Researcher: The target is a peptidase C39-like domain-containing protein from Bacillales: MVSQYDTSVKAAWRDSACGPTATHIVLSHYGLTYSINELYRTLGTTRLGLFTPCLIRNAKRLLGDDFVVARASVKTVMQLLDCHLPVLAKFDCFTSCTPWRKAYYRYHWVVLTDYYLQHGQLHFIGNSNGNIFTFDYATSAHALTFVQLTKRDSPLR

The starting design is a 94-residue minibinder: HIDEGYLRVLELLAGLSEEEFEELFHPSLSPEKARKAFERLAEQLGEDAGELLVDLAMEIRKTVANLVAAGMSASEAIRLARQAVRERREMARQ

The predicted pose of the binder on its target:
């Protein structure tokens, strides 16, 4: 139930459902159980994916004042992960004139759960469709957008 | 029920003619010129919905440009983007 390709996800939506799936995983951390199909519709997902402004606008409306939904700096992401709060991240290599610059994903929404430093290099640990993976921040930074989706009054360190 | 500002943004984008949509979303239009054009359109919407319009439109442009970079014709990429916006508007009206 934590994969965009699960058979409960509407077949026509599966290939573009990574945003709703990542959001489902984050909301499950807070005990909220919206289906991927509900989130696909509610967040404004399209066949081209989930655009960041749509996610932010529609999640604010869905979740109300109890949640902070906003773009986040990498510094804010690290602070949230130190508090064991998951963070949404989008890989989107579709930037203006550098399509040859690679990142860990070309286009994908994931959930970040932790980070570590190795030889002074920042690495993130993420969840993609229920699968845990690790990537180097510096290599993918040009493609990354971070979105905070956290319940207010969550403990901070 | 749907966010009113979000619906107004979808109505504006989906209401562009095919010619207007192609001009604004064509990769040959520089990002700087495109942003200014969307900022002018956003004046109809007020500050909050206008900011959403510009942010969304610029992200759609990135998607179009990357579909073209991946080998799709500009006409096909733009048509697909327009179709996605119009489909989303229809879902939002329900």
């Amino acid at each position: 139930m934590v994969s965009q390709y699960d058979t409960s996800v509407k077949a026509a939506w599966r290939d573009s459902a990574c945003g709703p799936t990542a959001t489902h995983i984050v909301l499950s951390h807070y005990g909220l159980t919206y289906s991927i199909n509900e989130l696909y519709r509610t967040l404004g997902t399209t066949r081209l994916g989930l655009f960041t402004p749509c996610l932010i606008r529609n999640a604010k409306r869905l979740l109300g004042d109890d949640f902070v939904v906003a773009r986040a700096s990498v510094k804010t992401v690290m602070q949230l992960l130190d508090c064991h709060l998951p963070v949404l991240a989008k890989f989107d290599c579709f930037t203006s004139c550098t399509p040859w610059r690679k990142a860990y994903y070309r286009y994908h929404w994931v959930v970040l759960t932790d980070y570590y430093l190795q030889h002074g290099q920042l690495h993130f640990i993420g969840n993609s469709n229920g699968n845990i993976f690790t990537f180097d921040y510096a290599t993918s930074a040009h493609a990354l957008t971070f979105v905070q989706l956290t319940k207010r009054d969550s403990p901070l360190r | 029920h749907i966010d009113e500002g979000y619906l107004r943004v979808l109505e504006l984008l989906a209401g562009l003619s095919e010619e207007e949509f192609e001009e604004l979303f064509h990769p040959s239009l520089s990002p700087e010129k495109a942003r200014k054009a969307f900022e002018r359109l956003a004046e109809q919407l007020g500050e909050d919905a206008g900011e959403l319009l510009v942010d969304l439109a610029m992200e759609i442009r990135k998607t179009v440009a990357n579909l073209v970079a991946a080998g799709m014709s500009a006409s096909e990429a733009i048509r697909l983007a327009r179709q996605a916006v119009r489909e989303r508007r229809e879902m939002a009206r329900q």

How does it sit?

Modeller: All structures and binding effects here are computed predictions, not measurements. The binder's fourth helix lies across the target's Leu48, Phe51, Pro53 and Phe94. Its fifth helix meets target Arg41 and the following loop, and its N-terminal end lies by target Arg57 and Arg61.

Researcher: Taking that as the baseline, should I prioritize swapping the binder's isoleucine 2 to phenylalanine and aspartate 3 to glutamate?

Modeller: No, predicted binding falls sharply. Ile2 only grazes target Arg61, while Asp3 forms a salt bridge with target Arg57. The mutant has no reliable placement, so the cause is unclear.

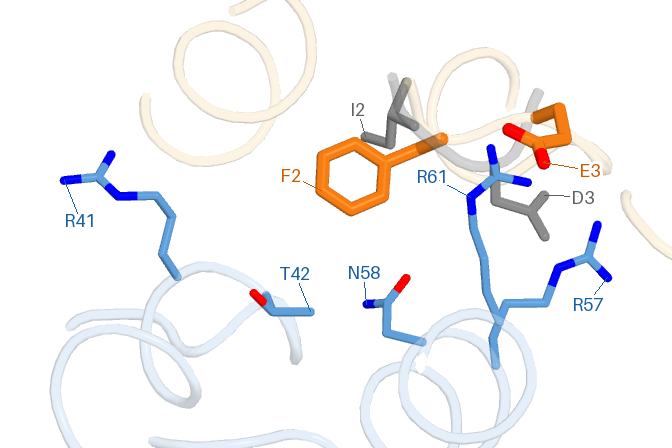
Phe2 and Glu3 overlaid on the earlier pose near target Arg57 and Arg61, with old side chains gray, new ones orange and target residues blue. Throughout, dashed lines are the polar contacts of just the one model drawn; some don't hold up in repeat predictions, and the text doesn't count them.

Researcher: Does aspartate 3 to glutamate with arginine 88 to threonine make a stronger or weaker candidate?

Modeller: Neither; it is predicted to be equivalent. Glu3 keeps the salt bridge, which suggests Phe2 was the earlier problem. Thr88 gives up arginine's hydrogen bond to the backbone of target Arg41, at no apparent net cost.

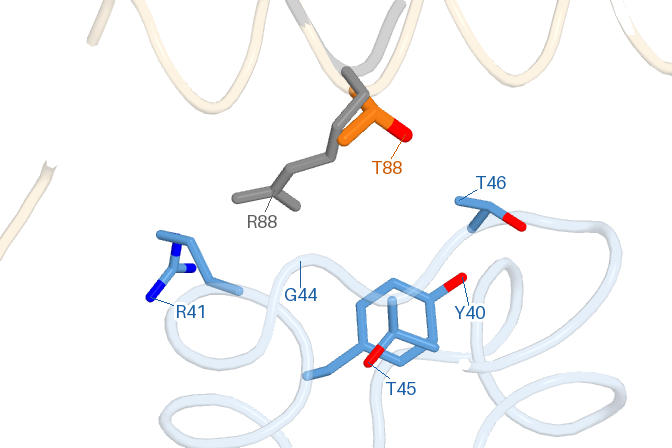
Arginine 88 to threonine, near target Arg41, Gly44 and Thr46.

Researcher: Would aspartate 48 to phenylalanine with lysine 62 to isoleucine bind better or worse?

Modeller: Far worse, by prediction, with no trustworthy pose. Asp48 also pairs with target Arg57, whereas Lys62 only brushes target Phe94. Losing the charge pair is a plausible cause.

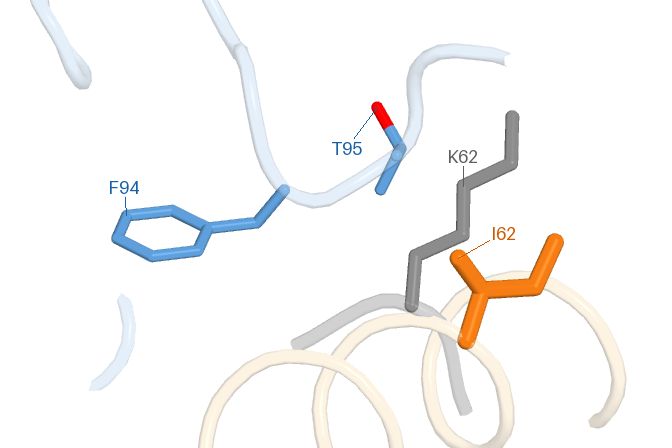
Lysine 62 to isoleucine, near target Phe94 and Thr95.

Researcher: What is expected of asparagine 66 to histidine with alanine 69 to isoleucine?

Modeller: Binding is likely impaired. His66 keeps asparagine's hydrogen bond to the backbone of target Phe94 and adds packing on Thr95 and Pro99. Ile69, like alanine, makes no lasting contact. The contacts don't explain the decline.

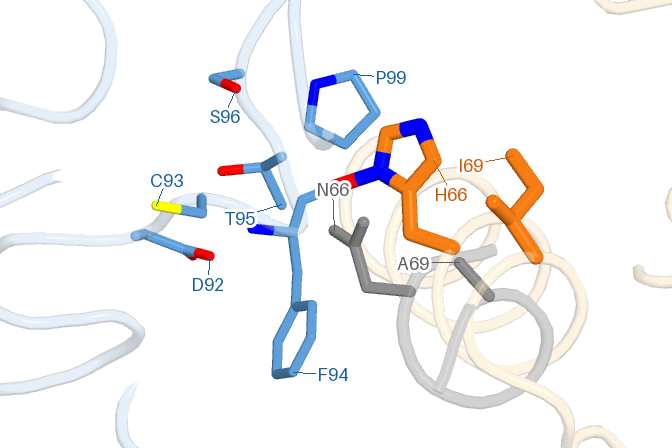
His66 and Ile69, near target Phe94, Thr95 and Pro99.

Researcher: Does glutamate 59 to methionine with threonine 63 to asparagine improve affinity?

Modeller: No, predicted affinity is much poorer, and the pose becomes uncertain. Glu59 forms a salt bridge with target Lys90 and a hydrogen bond to the Thr52 backbone, roles methionine is unsuited to. Thr63 rests on target Leu48, so either swap could matter.

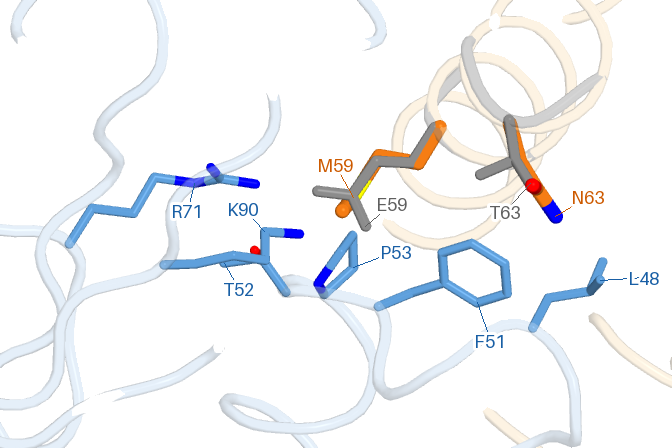
Met59 and Asn63 overlaid on the earlier pose, near target Leu48, Thr52 and Lys90.

Researcher: Should I prioritize isoleucine 2 to leucine with glutamate 59 to valine?

Modeller: No, modelled binding drops steeply, with no convincing placement. Valine also removes the carboxylate facing target Lys90. That is the likelier cause, although the binder's position 2 is already suspect.

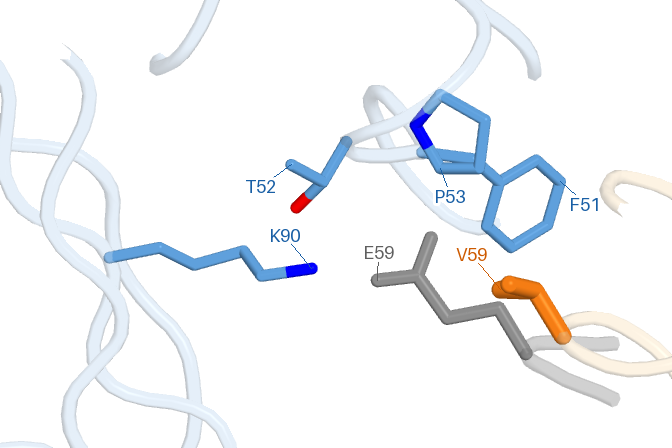
Glutamate 59 to valine, near target Thr52 and Lys90.

Researcher: Is aspartate 3 to glutamine with methionine 91 to lysine a stronger or weaker candidate?

Modeller: Much weaker, the predictions suggest, and its pose is unresolved. Gln3 lacks the charge that pairs with target Arg57. Lys91 brings a positive charge where methionine packs against target Trp13 and Arg41. Both could hurt.

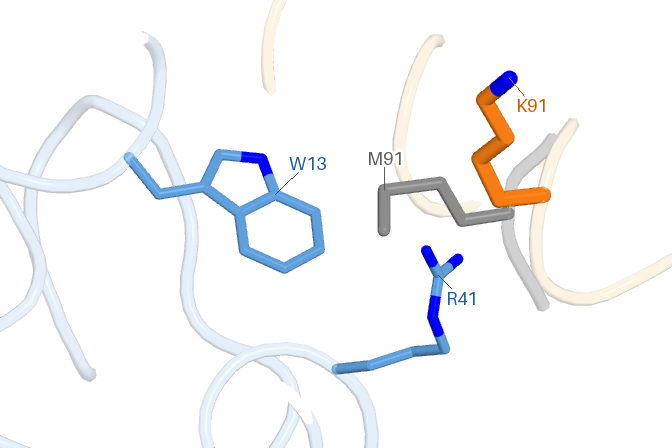
Methionine 91 to lysine, overlaid on the earlier pose near target Trp13 and Arg41.

Researcher: Would proline 31 to glutamate with alanine 69 to tyrosine bind better or worse?

Modeller: Better, by prediction, so it becomes the baseline. Tyr69 reaches target Phe94, Pro99 and Arg106, which alanine does not, although the binder's Asn66 loses its backbone hydrogen bond. Position 31 makes no steady contact either way, so the ring's packing is the likelier explanation, though it isn't isolated.

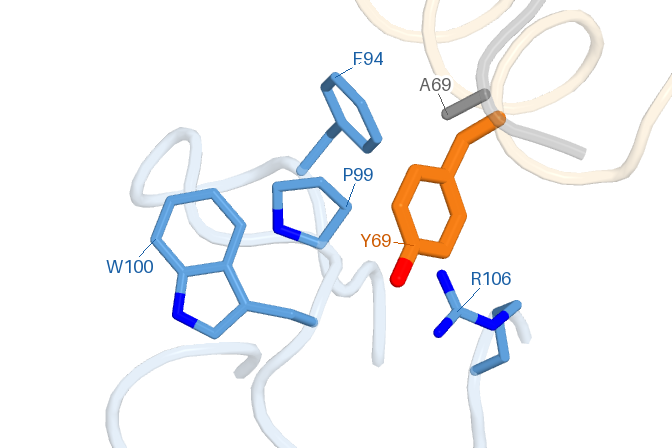
Alanine 69 to tyrosine, near target Phe94, Pro99 and Arg106.

Researcher: What is expected of glutamate 59 to phenylalanine with tyrosine 69 to phenylalanine?

Modeller: Binding is likely severely impaired, with no dependable pose. Position 69 keeps its ring and loses only a hydroxyl, while position 59 again loses the acid that pairs with target Lys90. I suspect the latter.

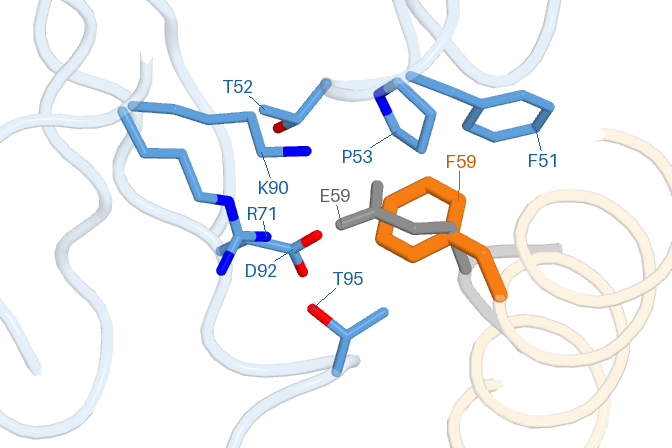
Glutamate 59 to phenylalanine, near target Thr52, Lys90 and Asp92.

Researcher: Does leucine 52 to phenylalanine with glutamate 59 to aspartate improve affinity?

Modeller: Yes, predicted affinity improves, and both swaps join the baseline. Phe52 keeps leucine's packing on target Pro53 and Arg57 and adds Cys54. Asp59 preserves the links to target Lys90 and the Thr52 backbone, despite sitting near the like charge of Asp92. The credit can't be divided.

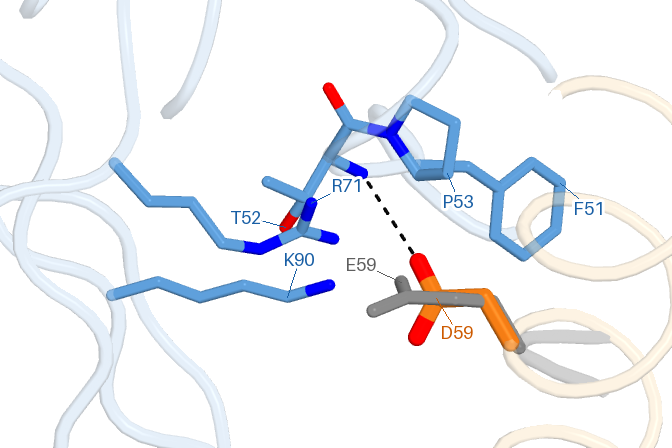
Glutamate 59 to aspartate, near target Thr52, Pro53 and Lys90.

Researcher: Should I prioritize glutamate 4 to lysine with arginine 88 to methionine?

Modeller: Yes, computed binding rises, making this the baseline. Met88 trades arginine's hydrogen bonds to the backbone of target Arg41 and Thr45 for packing on Phe51, and still touches Thr46. A long nonpolar side chain may suit that ring. Position 4 has no steady contact before or after, but could act indirectly.

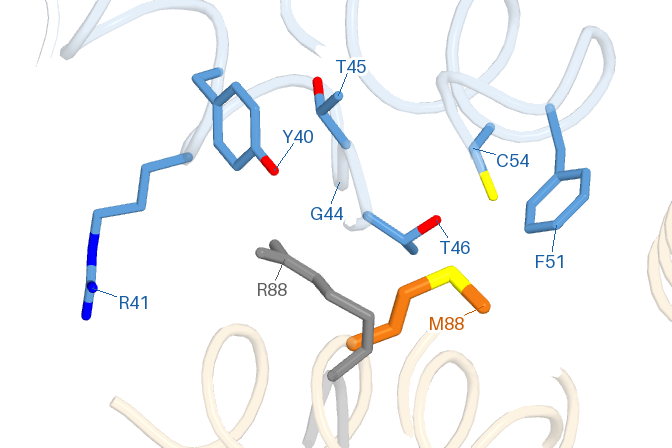
Arginine 88 to methionine, near target Arg41, Thr46 and Phe51.

Researcher: Is histidine 1 to leucine with phenylalanine 52 to arginine a stronger or weaker candidate?

Modeller: Far weaker, it seems, with no credible predicted pose. His1 only skims target Arg61. Arg52 replaces a ring lying on target Pro53, Cys54 and Arg57 with a positive charge, which Arg57 probably repels.

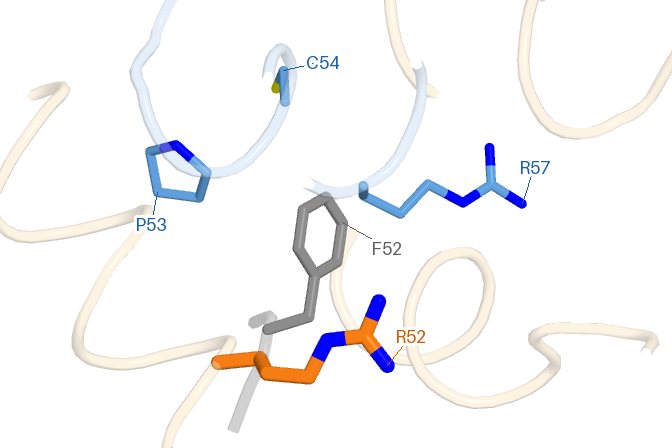
Phenylalanine 52 to arginine, near target Pro53, Cys54 and Arg57.

Researcher: Would glutamate 87 to aspartate with glutamine 94 to methionine bind better or worse?

Modeller: About the same, by prediction, so the baseline stays. The mutant loses Glu87's faint contact with target Thr46 and Arg47, and Gln94's hydrogen bond to target Arg41. These look dispensable.

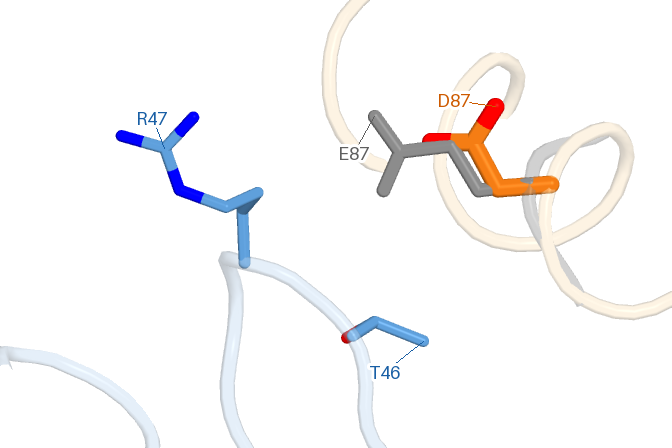
Glutamate 87 to aspartate, near target Thr46 and Arg47.

Researcher: What is expected of aspartate 59 to asparagine with glutamate 87 to asparagine?

Modeller: Binding is likely greatly impaired. Asn59 keeps its contact with target Pro53 but loses Phe51, Thr52 and Lys90. Asn87 makes no steady contact, but neither did the tolerated Asp87. Since asparagine nearly matches aspartate in shape, this points to the charge at position 59.

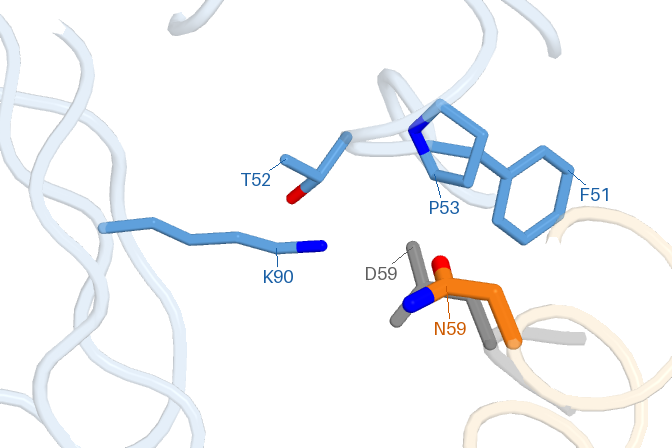
Aspartate 59 to asparagine, near target Phe51, Thr52 and Lys90.

Researcher: Does tyrosine 6 to isoleucine with leucine 56 to glycine improve affinity?

Modeller: No, predicted affinity is far poorer, with no settled placement. Tyr6 lies against target Arg57 and hydrogen-bonds to Asn58, and Leu56 covers target Phe51, Pro53 and Cys54. Isoleucine lacks the hydroxyl, while glycine removes the packing and may loosen the helix.

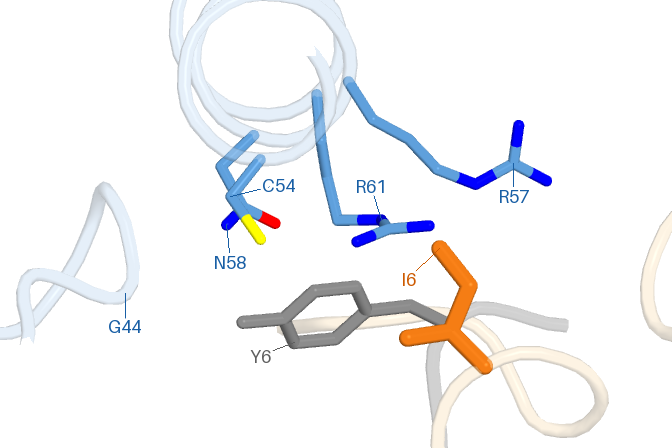
Tyrosine 6 to isoleucine, near target Arg57 and Asn58.

Researcher: Which design is best overall?

Modeller: The one carrying Lys4, Glu31, Phe52, Asp59, Tyr69 and Met88, predicted to bind far better than the start: HIDKGYLRVLELLAGLSEEEFEELFHPSLSEEKARKAFERLAEQLGEDAGEFLVDLAMDIRKTVANLVYAGMSASEAIRLARQAVREMREMARQ

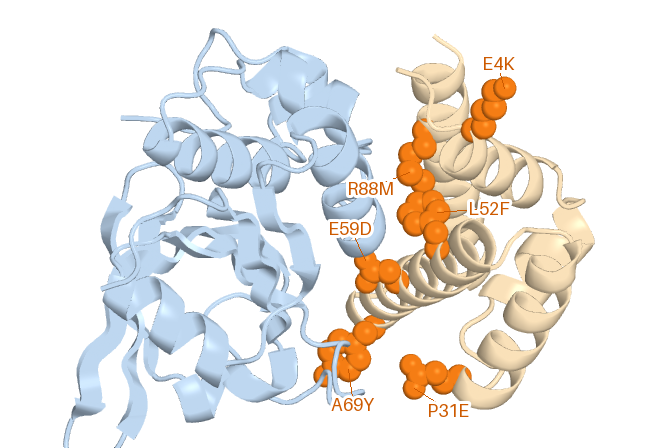
The final complex, with the target pale blue, the binder pale orange and changed side chains as orange spheres.

Researcher: What does this target want from a binder?

Modeller: The predictions most clearly favor an acid at binder position 59, facing target Lys90 and the Thr52 backbone. They also favor acids at 3 and 48 for target Arg57, nonpolar side chains at 52, 56 and 88 around target Phe51 and Pro53, and tyrosines at 6 and 69 by target Asn58 and Phe94, respectively. Binder positions 87 and 94 look flexible. They disfavor neutralizing those acids, stripping that packing, or placing positive charge at 52 or 91. Since the swaps come in pairs, each individual preference remains an inference.